The target is a DUF3764 domain-containing protein from an unclassified Synechococcus, possibly a single domain of it: MSVLVMTVTTVITLKINVPFSEWVKSFDSDLGAQRHAEFGIKPLYRGVSKADRSKIVVIHQAPEGAADAFIQKYGEWISSHGVDLSTAEVGEWLEE

The starting binder is a nanobody of 112 residues: EVQLVESGGGLVQAGGSLRLSCVASGIIISYQPMAWYRQPPGNERDWVATITSDSTYYADSVKGRFTVSRDNAKNTLYLQMNSLEPEDTATYYCWDPVTDIWGQGTLVTVSS

Predicted structure:
Amino acid sequence: MSVLVMTVTTVITLKINVPFSEWVKSFDSDLGAQRHAEFGIKPLYRGVSKADRSKIVVIHQAPEGAADAFIQKYGEWISSHGVDLSTAEVGEWLEE
Amino acid sequence: EVQLVESGGGLVQAGGSLRLSCVASGIIISYQPMAWYRQPPGNERDWVATITSDSTYYADSVKGRFTVSRDNAKNTLYLQMNSLEPEDTATYYCWDPVTDIWGQGTLVTVSS
């Protein structure tokens, strides 16, 4: 029996230990774009919390499970740019 | 029980073309994200292309020369490789990024 994989909206919150402007350089980089594309991930939004400048949100359109797989494969790279992956919360949302 | 089986590799002269196939079983690829990677001799695997339900993505090194596609009736992923260069010599793998399942690979050798 075959399993279908849905396209979802993925919302990820994380803490960073560098300024948002520094983290954005990595997220917006050509390498970042390639690595997202490897997983079929379309970044839709990146932002920082008004109340807590160390907390960020990233929103993707992506295949179900792709955000978790991306983090698993590229976690060292993500961490090297100031992300504390132990704080990551990933949610997948359906658009109906 | 998911299996991915690549075929279509071989020896080709620079400037030539090849079409690789990856037949899937245990999954239905029509809305599945699927990818091609390649491993040049003595090097790490490099990403080549990804296809999703609505989009295709390519590494810069292959844009304009390679096309990823699929035939949903045959549950088969394709990689059309045109204008091949010796640097394209590698074992080519299909990959399901979500389940982390890889095929066995098919060797492409591009001679100058």

The site centres on the target's helical Gln34, Ala37, Glu38 and Phe39, the loop residue Gly40, and Lys42 and Pro63 in strands. The nanobody meets it with all three CDR loops and with framework residues Tyr37 and Trp47. Residues are numbered sequentially along each chain, not by an antibody scheme. Every structure and binding effect described here is computed, not measured.

## Variant 1: T52N/Y57F

Both mutations lie in CDR2, where Thr52 rests against target Gly40 and Pro63, and Tyr57 covers target Ala37, Gly40 and Lys42. Predicted affinity falls sharply relative to the starting design. The variant cannot be placed reliably on the target, and this pairing alone does not show which mutation is responsible.

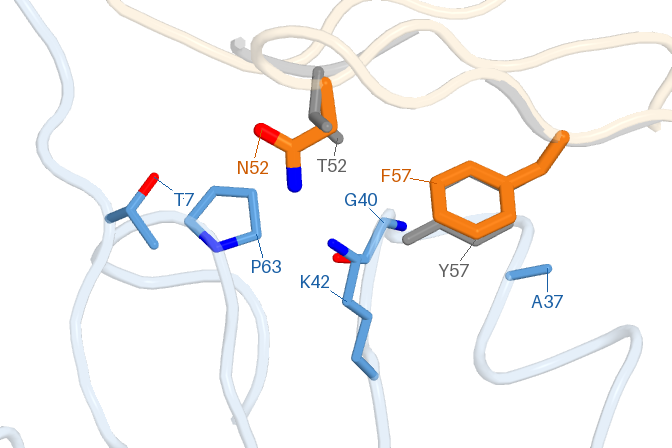
T52N/Y57F is overlaid on the starting pose near target Gly40, Lys42 and Pro63, with old side chains gray, new ones orange and target residues blue. Each close-up shows one of several predicted models, with close polar atoms joined by dashes; the text counts only contacts that most of the models share.

## Variant 2: Y57F/P97R

Again from the starting design, Tyr57 loses its hydroxyl, while CDR3's Pro97, which touches target Phe39, becomes arginine. The pair is predicted to improve binding and becomes the current lead.

Phe57 keeps the contacts of tyrosine, suggesting that the hydroxyl is dispensable. Arg97 hydrogen-bonds to the backbone of target Glu64 and touches Gly65. The pose shifts: binder Asp54 and Asp60 gain hydrogen bonds to target Thr7 and Gln34 respectively, while binder Tyr37 lets go of target Lys73. Neither mutation can be credited separately here.

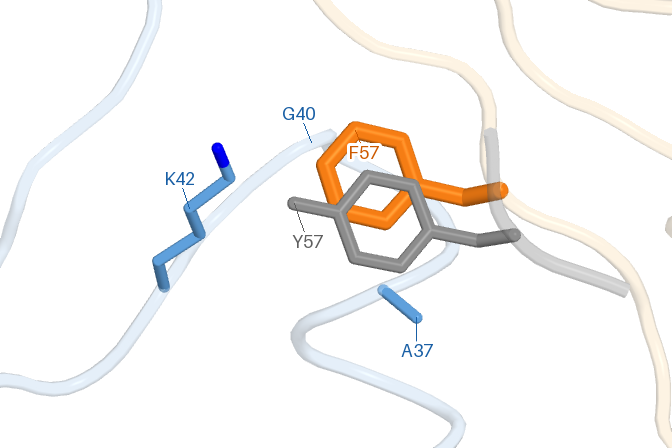
Y57F is shown beside target Ala37, Gly40 and Lys42.

## Variant 3: D54K

Asp54 in CDR2 hydrogen-bonds to target Thr7. Reversing its charge is predicted to impair binding, and no dependable pose emerges. Lysine may be repelled by target Lys42, which is close enough to bond with the binder's adjacent Ser55.

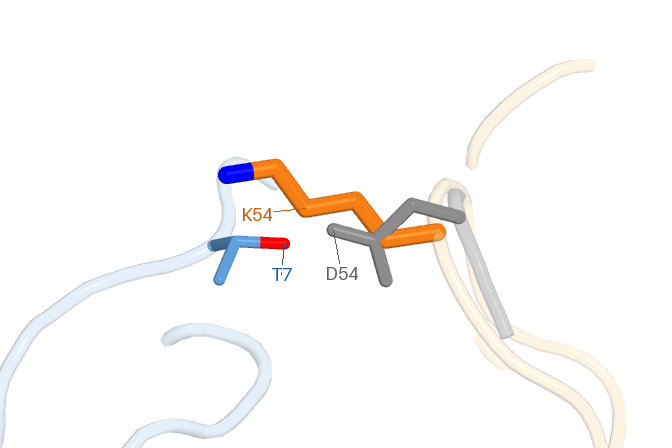
D54K is overlaid on the lead's pose near target Thr7.

## Variant 4: W95I

In the current lead, Trp95 of CDR3 only grazes target Phe39. With isoleucine in its place, predicted affinity rises substantially, and W95I is carried forward.

Ile95 makes no lasting contact with the target. However, binder Arg97 leaves target Glu64 to bond with the Glu38 backbone and lie against Phe39, and binder Asp54 loses its bond to target Thr7. Removing the bulky indole probably gives the arginine room to settle at the end of the helix, where backbone carbonyls suit a positively charged donor.

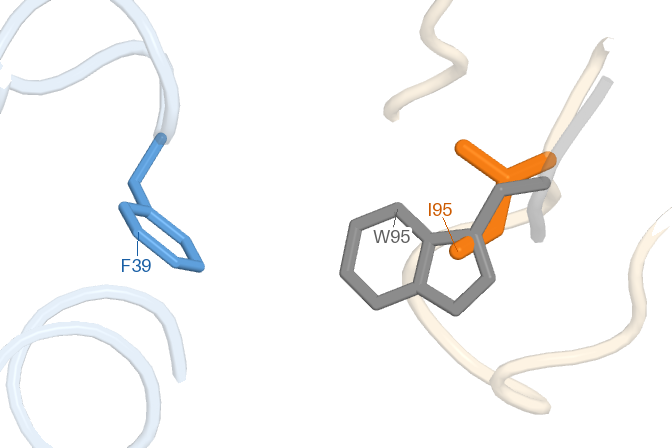
W95I is shown near target Phe39.

## Variant 5: T50H/R97W

Thr50 in CDR2 and Arg97 in CDR3 each hydrogen-bond to the backbone of target Glu38, and Arg97 also touches Phe39. Putting rings at both positions is predicted to impair binding severely. The complex has no reliable model. Crowding or the loss of those bonds could be the cause, but the two mutations cannot be separated.

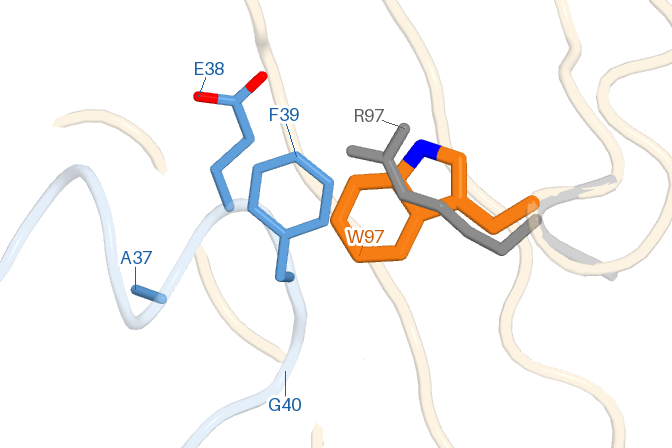
R97W is overlaid on the lead's pose near target Glu38, Phe39 and Gly40.

## Variant 6: F57H

The binder's Phe57 lies across target Ala37, Gly40 and Lys42. Predicted affinity falls steeply with histidine. His57 still reaches Ala37 and Lys42 but misses Gly40, and binder Ser55 loses its hydrogen bond to Lys42. Glycine has no side chain and leaves a flat stretch of backbone exposed, which a smaller, more polar ring probably covers less well.

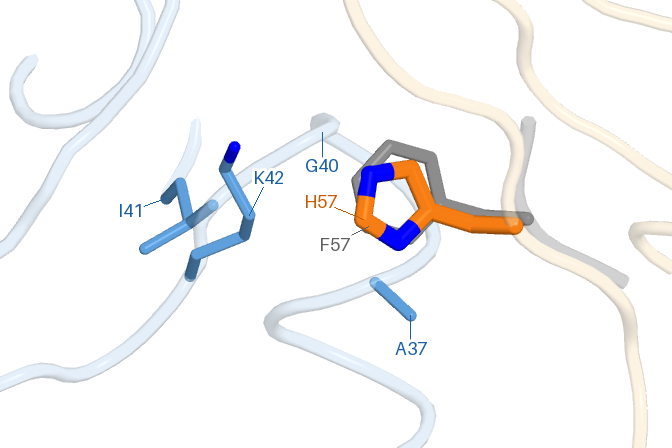
F57H is shown with target Ala37, Gly40, Ile41 and Lys42.

## Variant 7: P33I

Pro33 in CDR1 sits against target Val5 and Pro63. Isoleucine here is predicted to impair binding. It touches the same residues, and binder Tyr31 gains contacts along the target's N-terminus. But hydrogen bonds from binder Ser53 to target Thr7 and from binder Arg97 to the target's Glu38 backbone disappear. The branched side chain may disturb the fit without reaching any new surface itself.

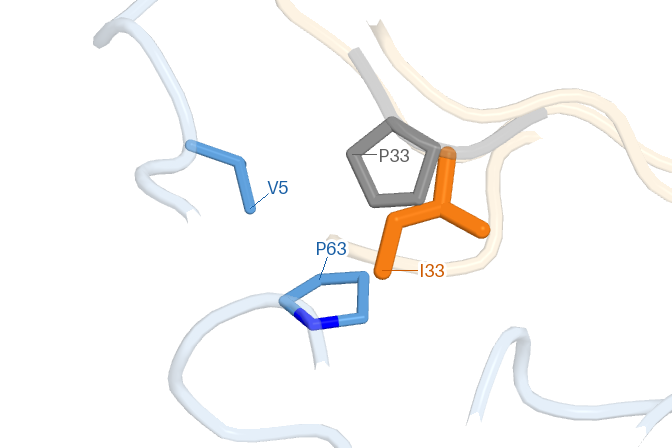
P33I is shown with target Val5 and Pro63.

## Variant 8: Y31W/F57E

Tyr31 in CDR1 touches target Leu4, and Phe57 spans the target patch of Ala37, Gly40 and Lys42. Together, the mutations produce a large fall in predicted affinity.

Trp31 spreads over target Ser2, Val3 and Leu4 and forms a backbone hydrogen bond with Val5. Glu57 keeps only target Ala37 and makes no salt bridge with Lys42, while binder Ser55 and Arg97 lose their hydrogen bonds. Given the histidine result, losing the phenyl ring is the likelier cause, though Trp31 is not tested alone.

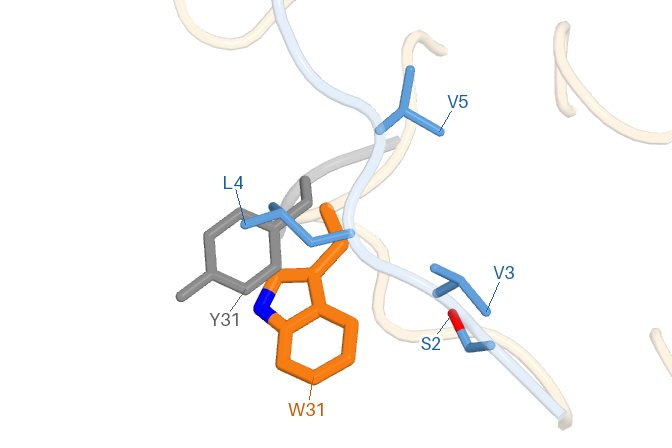
Y31W is shown along target Ser2, Val3, Leu4 and Val5.

## Variant 9: T52N

This time Thr52, which contacts target Pro63 in the current lead, is mutated alone. Predicted affinity falls heavily, and the pose becomes uncertain. Asparagine lacks threonine's methyl group and may sit poorly against the nonpolar proline ring. This mutation could be enough to explain variant 1.

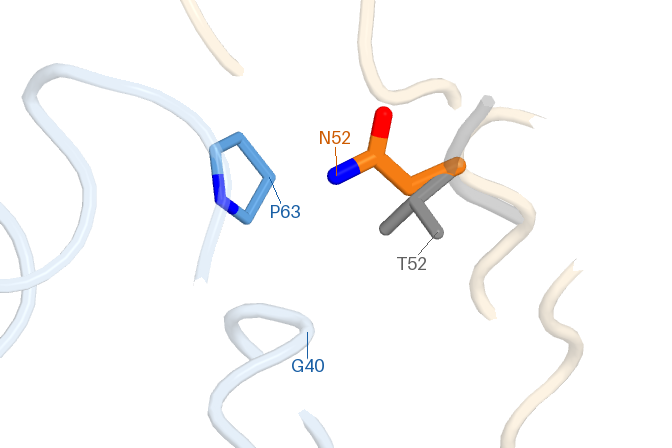
T52N is overlaid on the lead's pose near target Gly40 and Pro63.

## Variant 10: P33V/F57S

Valine replaces Pro33, which touches target Val5 and Pro63, and serine replaces Phe57 over target Ala37, Gly40 and Lys42. The combination is predicted to impair binding greatly.

Val33 retains only Pro63. Ser57 hydrogen-bonds to the Ala37 backbone but gives up the ring's broad contact, and binder Thr52, Ser53 and Ser55 all lose interactions. A new hydrogen bond seems poor compensation for the lost surface, although either mutation may contribute.

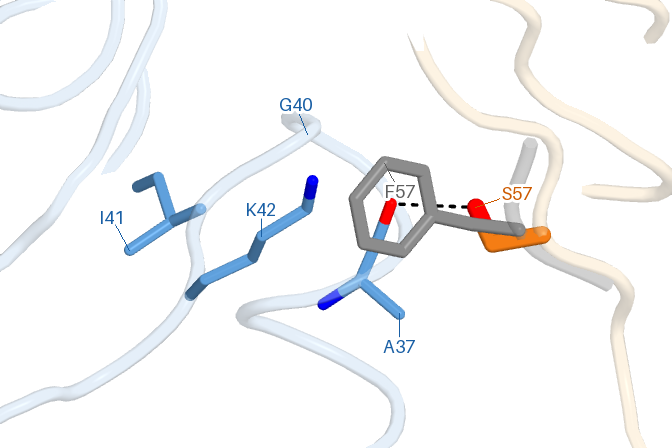
F57S is shown with target Ala37, Gly40, Ile41 and Lys42.

## Variant 11: Y31T/F57W

Tyr31, next to target Leu4, shrinks, while Phe57 over target Ala37, Gly40 and Lys42 grows. Predicted affinity falls. Both new residues keep the same partners, but binder Ser53 and Arg97 lose their hydrogen bonds to target Thr7 and Glu38. The larger ring may nudge the binder out of position, though an effect of Thr31 cannot be excluded.

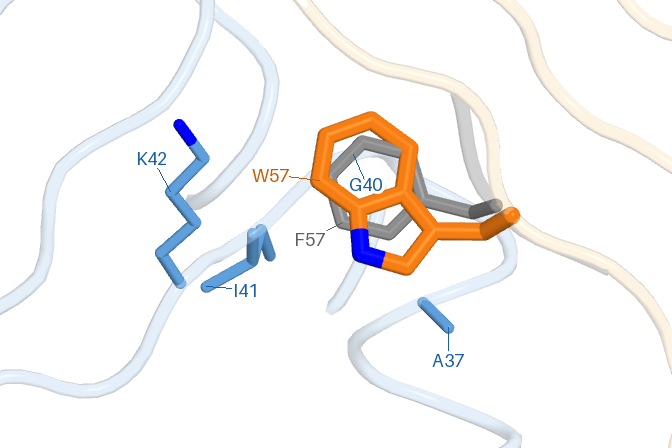
F57W is shown over target Ala37, Gly40, Ile41 and Lys42.

## Variant 12: D54Y

The binder's Asp54 now only brushes target Thr7 and Lys42. A tyrosine there is predicted to impair binding. Tyr54 touches target Thr7, Lys42, Gln61, Ala62 and Pro63 and bonds to the Gly40 backbone, yet binder Ser55 loses its bond to Lys42. More contact is not necessarily better contact. Both substitutions at position 54 remove a negative charge near that lysine, which may be their shared cost.

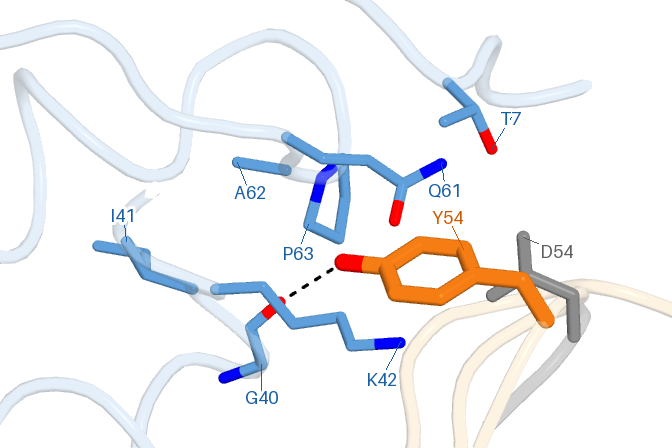
D54Y is shown among target Thr7, Gly40, Lys42, Gln61 and Pro63.

## Variant 13: Q32W

Gln32 in CDR1 makes only faint contact with target Val3 and Val5. Predicted affinity falls when it becomes tryptophan. The indole lies against both valines, but binder Ser53 and Arg97 again lose their hydrogen bonds. Added bulk at this edge may pull the rest of the interface out of alignment.

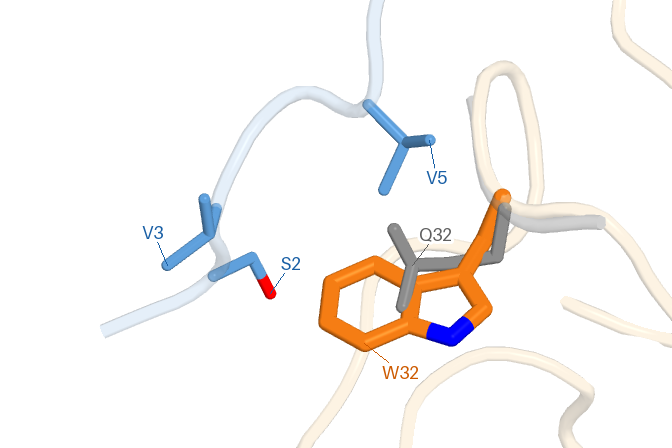
Q32W is shown with target Ser2, Val3 and Val5.

## Variant 14: F57L

Leucine offers a nonpolar but nonaromatic substitute for Phe57 over target Ala37, Gly40 and Lys42. It is predicted to impair binding markedly. Leu57 keeps Ala37 and Gly40 but no longer reaches Lys42. Hydrophobicity alone seems insufficient, since the patch appears to need a flat ring that extends to the lysine.

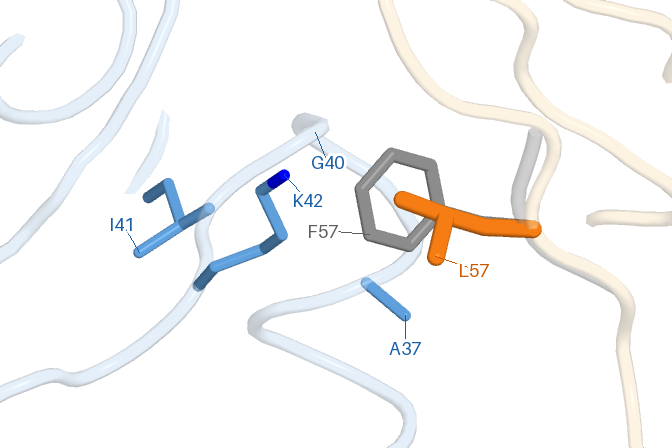
F57L is shown with target Ala37, Gly40, Ile41 and Lys42.

## Variant 15: R97Y

The binder's Arg97, which bonds to the target's Glu38 backbone and rests on Phe39, becomes tyrosine. The fall in predicted affinity is large, and no trustworthy pose is found. A rigid, neutral ring probably cannot follow the flexible arginine into this spot.

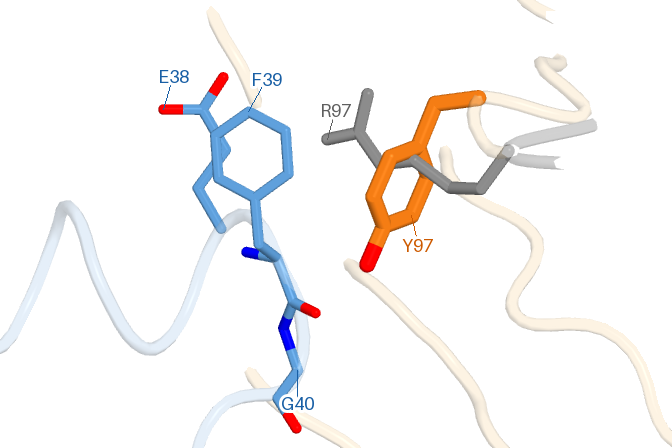
R97Y is overlaid on the lead's pose near target Glu38, Phe39 and Gly40.

## Variant 16: R97P

This mutation returns Arg97, with its contacts to target Glu38 and Phe39, to the original proline. The reversion is predicted to impair binding, though less than tyrosine. Pro97 touches Phe39 but cannot donate a hydrogen bond to Glu38, and binder Ser53 and Asp60 also lose bonds. The comparison shows that arginine itself contributes to predicted affinity once Ile95 is present.

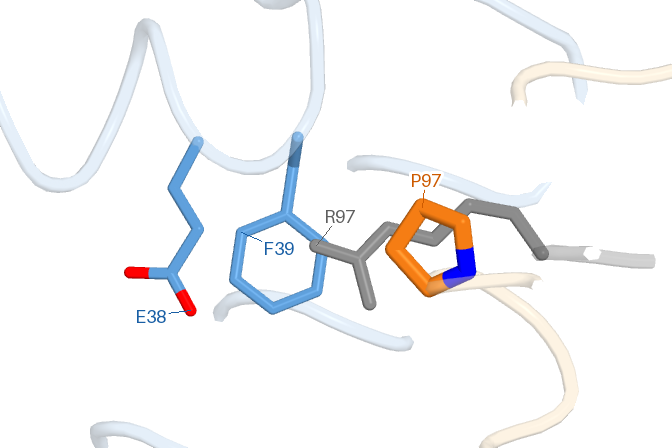
R97P is shown beside target Glu38 and Phe39.

## Variant 17: A59H

Ala59 in CDR2 lies just within reach of target Gln34. With histidine, predicted affinity is essentially unchanged, and the current lead stays. His59 touches and hydrogen-bonds to Gln34, but binder Asp60 loses its own contacts with that residue. The target's glutamine apparently trades one partner for another.

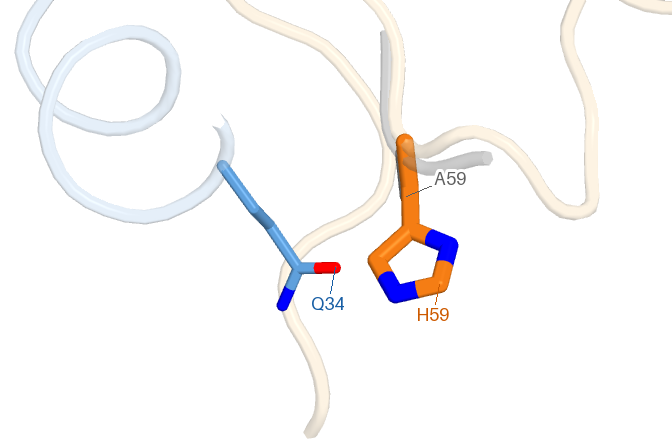
A59H is shown next to target Gln34.

## Variant 18: P33Y

The binder's Pro33, against target Val5 and Pro63, is replaced by tyrosine. Predicted affinity rises, and the variant becomes the current lead.

Tyr33 keeps both contacts, extends to target Phe39 and hydrogen-bonds to its backbone. Binder Ser30 and Gln32 also gain bonds to the backbones of target Val3 and Val5 respectively. Unlike isoleucine or valine, tyrosine seems long enough to bridge these nonpolar residues and deliver a hydroxyl to the helix end.

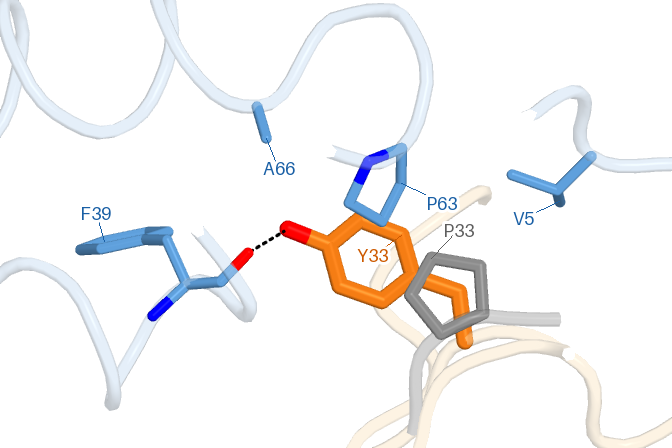
P33Y is shown with target Val5, Phe39, Pro63 and Ala66.

## What the target wants from a binder

The best design overall carries P33Y/Y57F/W95I/P97R. Its predicted affinity is far above that of the start, and its interface is modelled with confidence.

Final sequence: EVQLVESGGGLVQAGGSLRLSCVASGIIISYQYMAWYRQPPGNERDWVATITSDSTFYADSVKGRFTVSRDNAKNTLYLQMNSLEPEDTATYYCIDRVTDIWGQGTLVTVSS

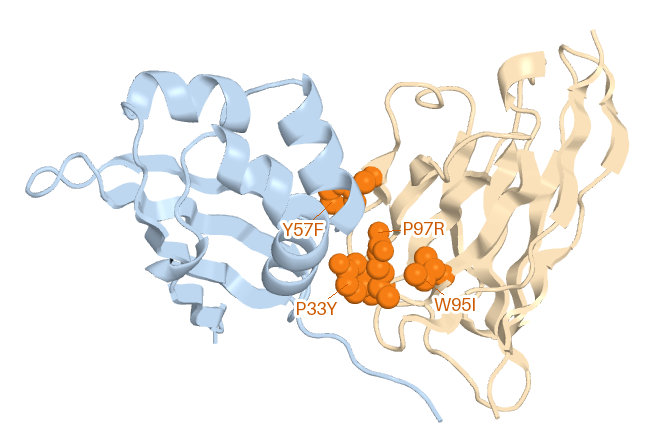
The final complex shows the target in pale blue and the binder in pale orange, with mutated side chains as orange spheres.

The predictions favor a binder that grips the end of the target's helix. Phenylalanine at binder position 57 covers target Ala37, Gly40 and Lys42, and tyrosine at 33 joins target Val5, Phe39 and Pro63. Arginine at 97 bonds to the target's Glu38 backbone, apparently helped by the smaller isoleucine at 95.

Around this core, they favor keeping binder Thr52 against target Pro63, and Asp54, which forms a salt bridge with target Lys42 in the final model. Binder Thr50, Ser53 and Ser55 supply hydrogen bonds to target Glu38, Thr7 and Lys42 respectively. Framework residues Tyr37, Trp47 and Asp60, never mutated here, hold the target's helix, while CDR1 follows its N-terminus.

The predictions disfavor smaller or polar replacements for Phe57, aromatic rings at 97, asparagine at 52, lysine or tyrosine at 54, isoleucine at 33, and tryptophan at 32 or 95. Added contacts tend to help only when the existing hydrogen bonds survive.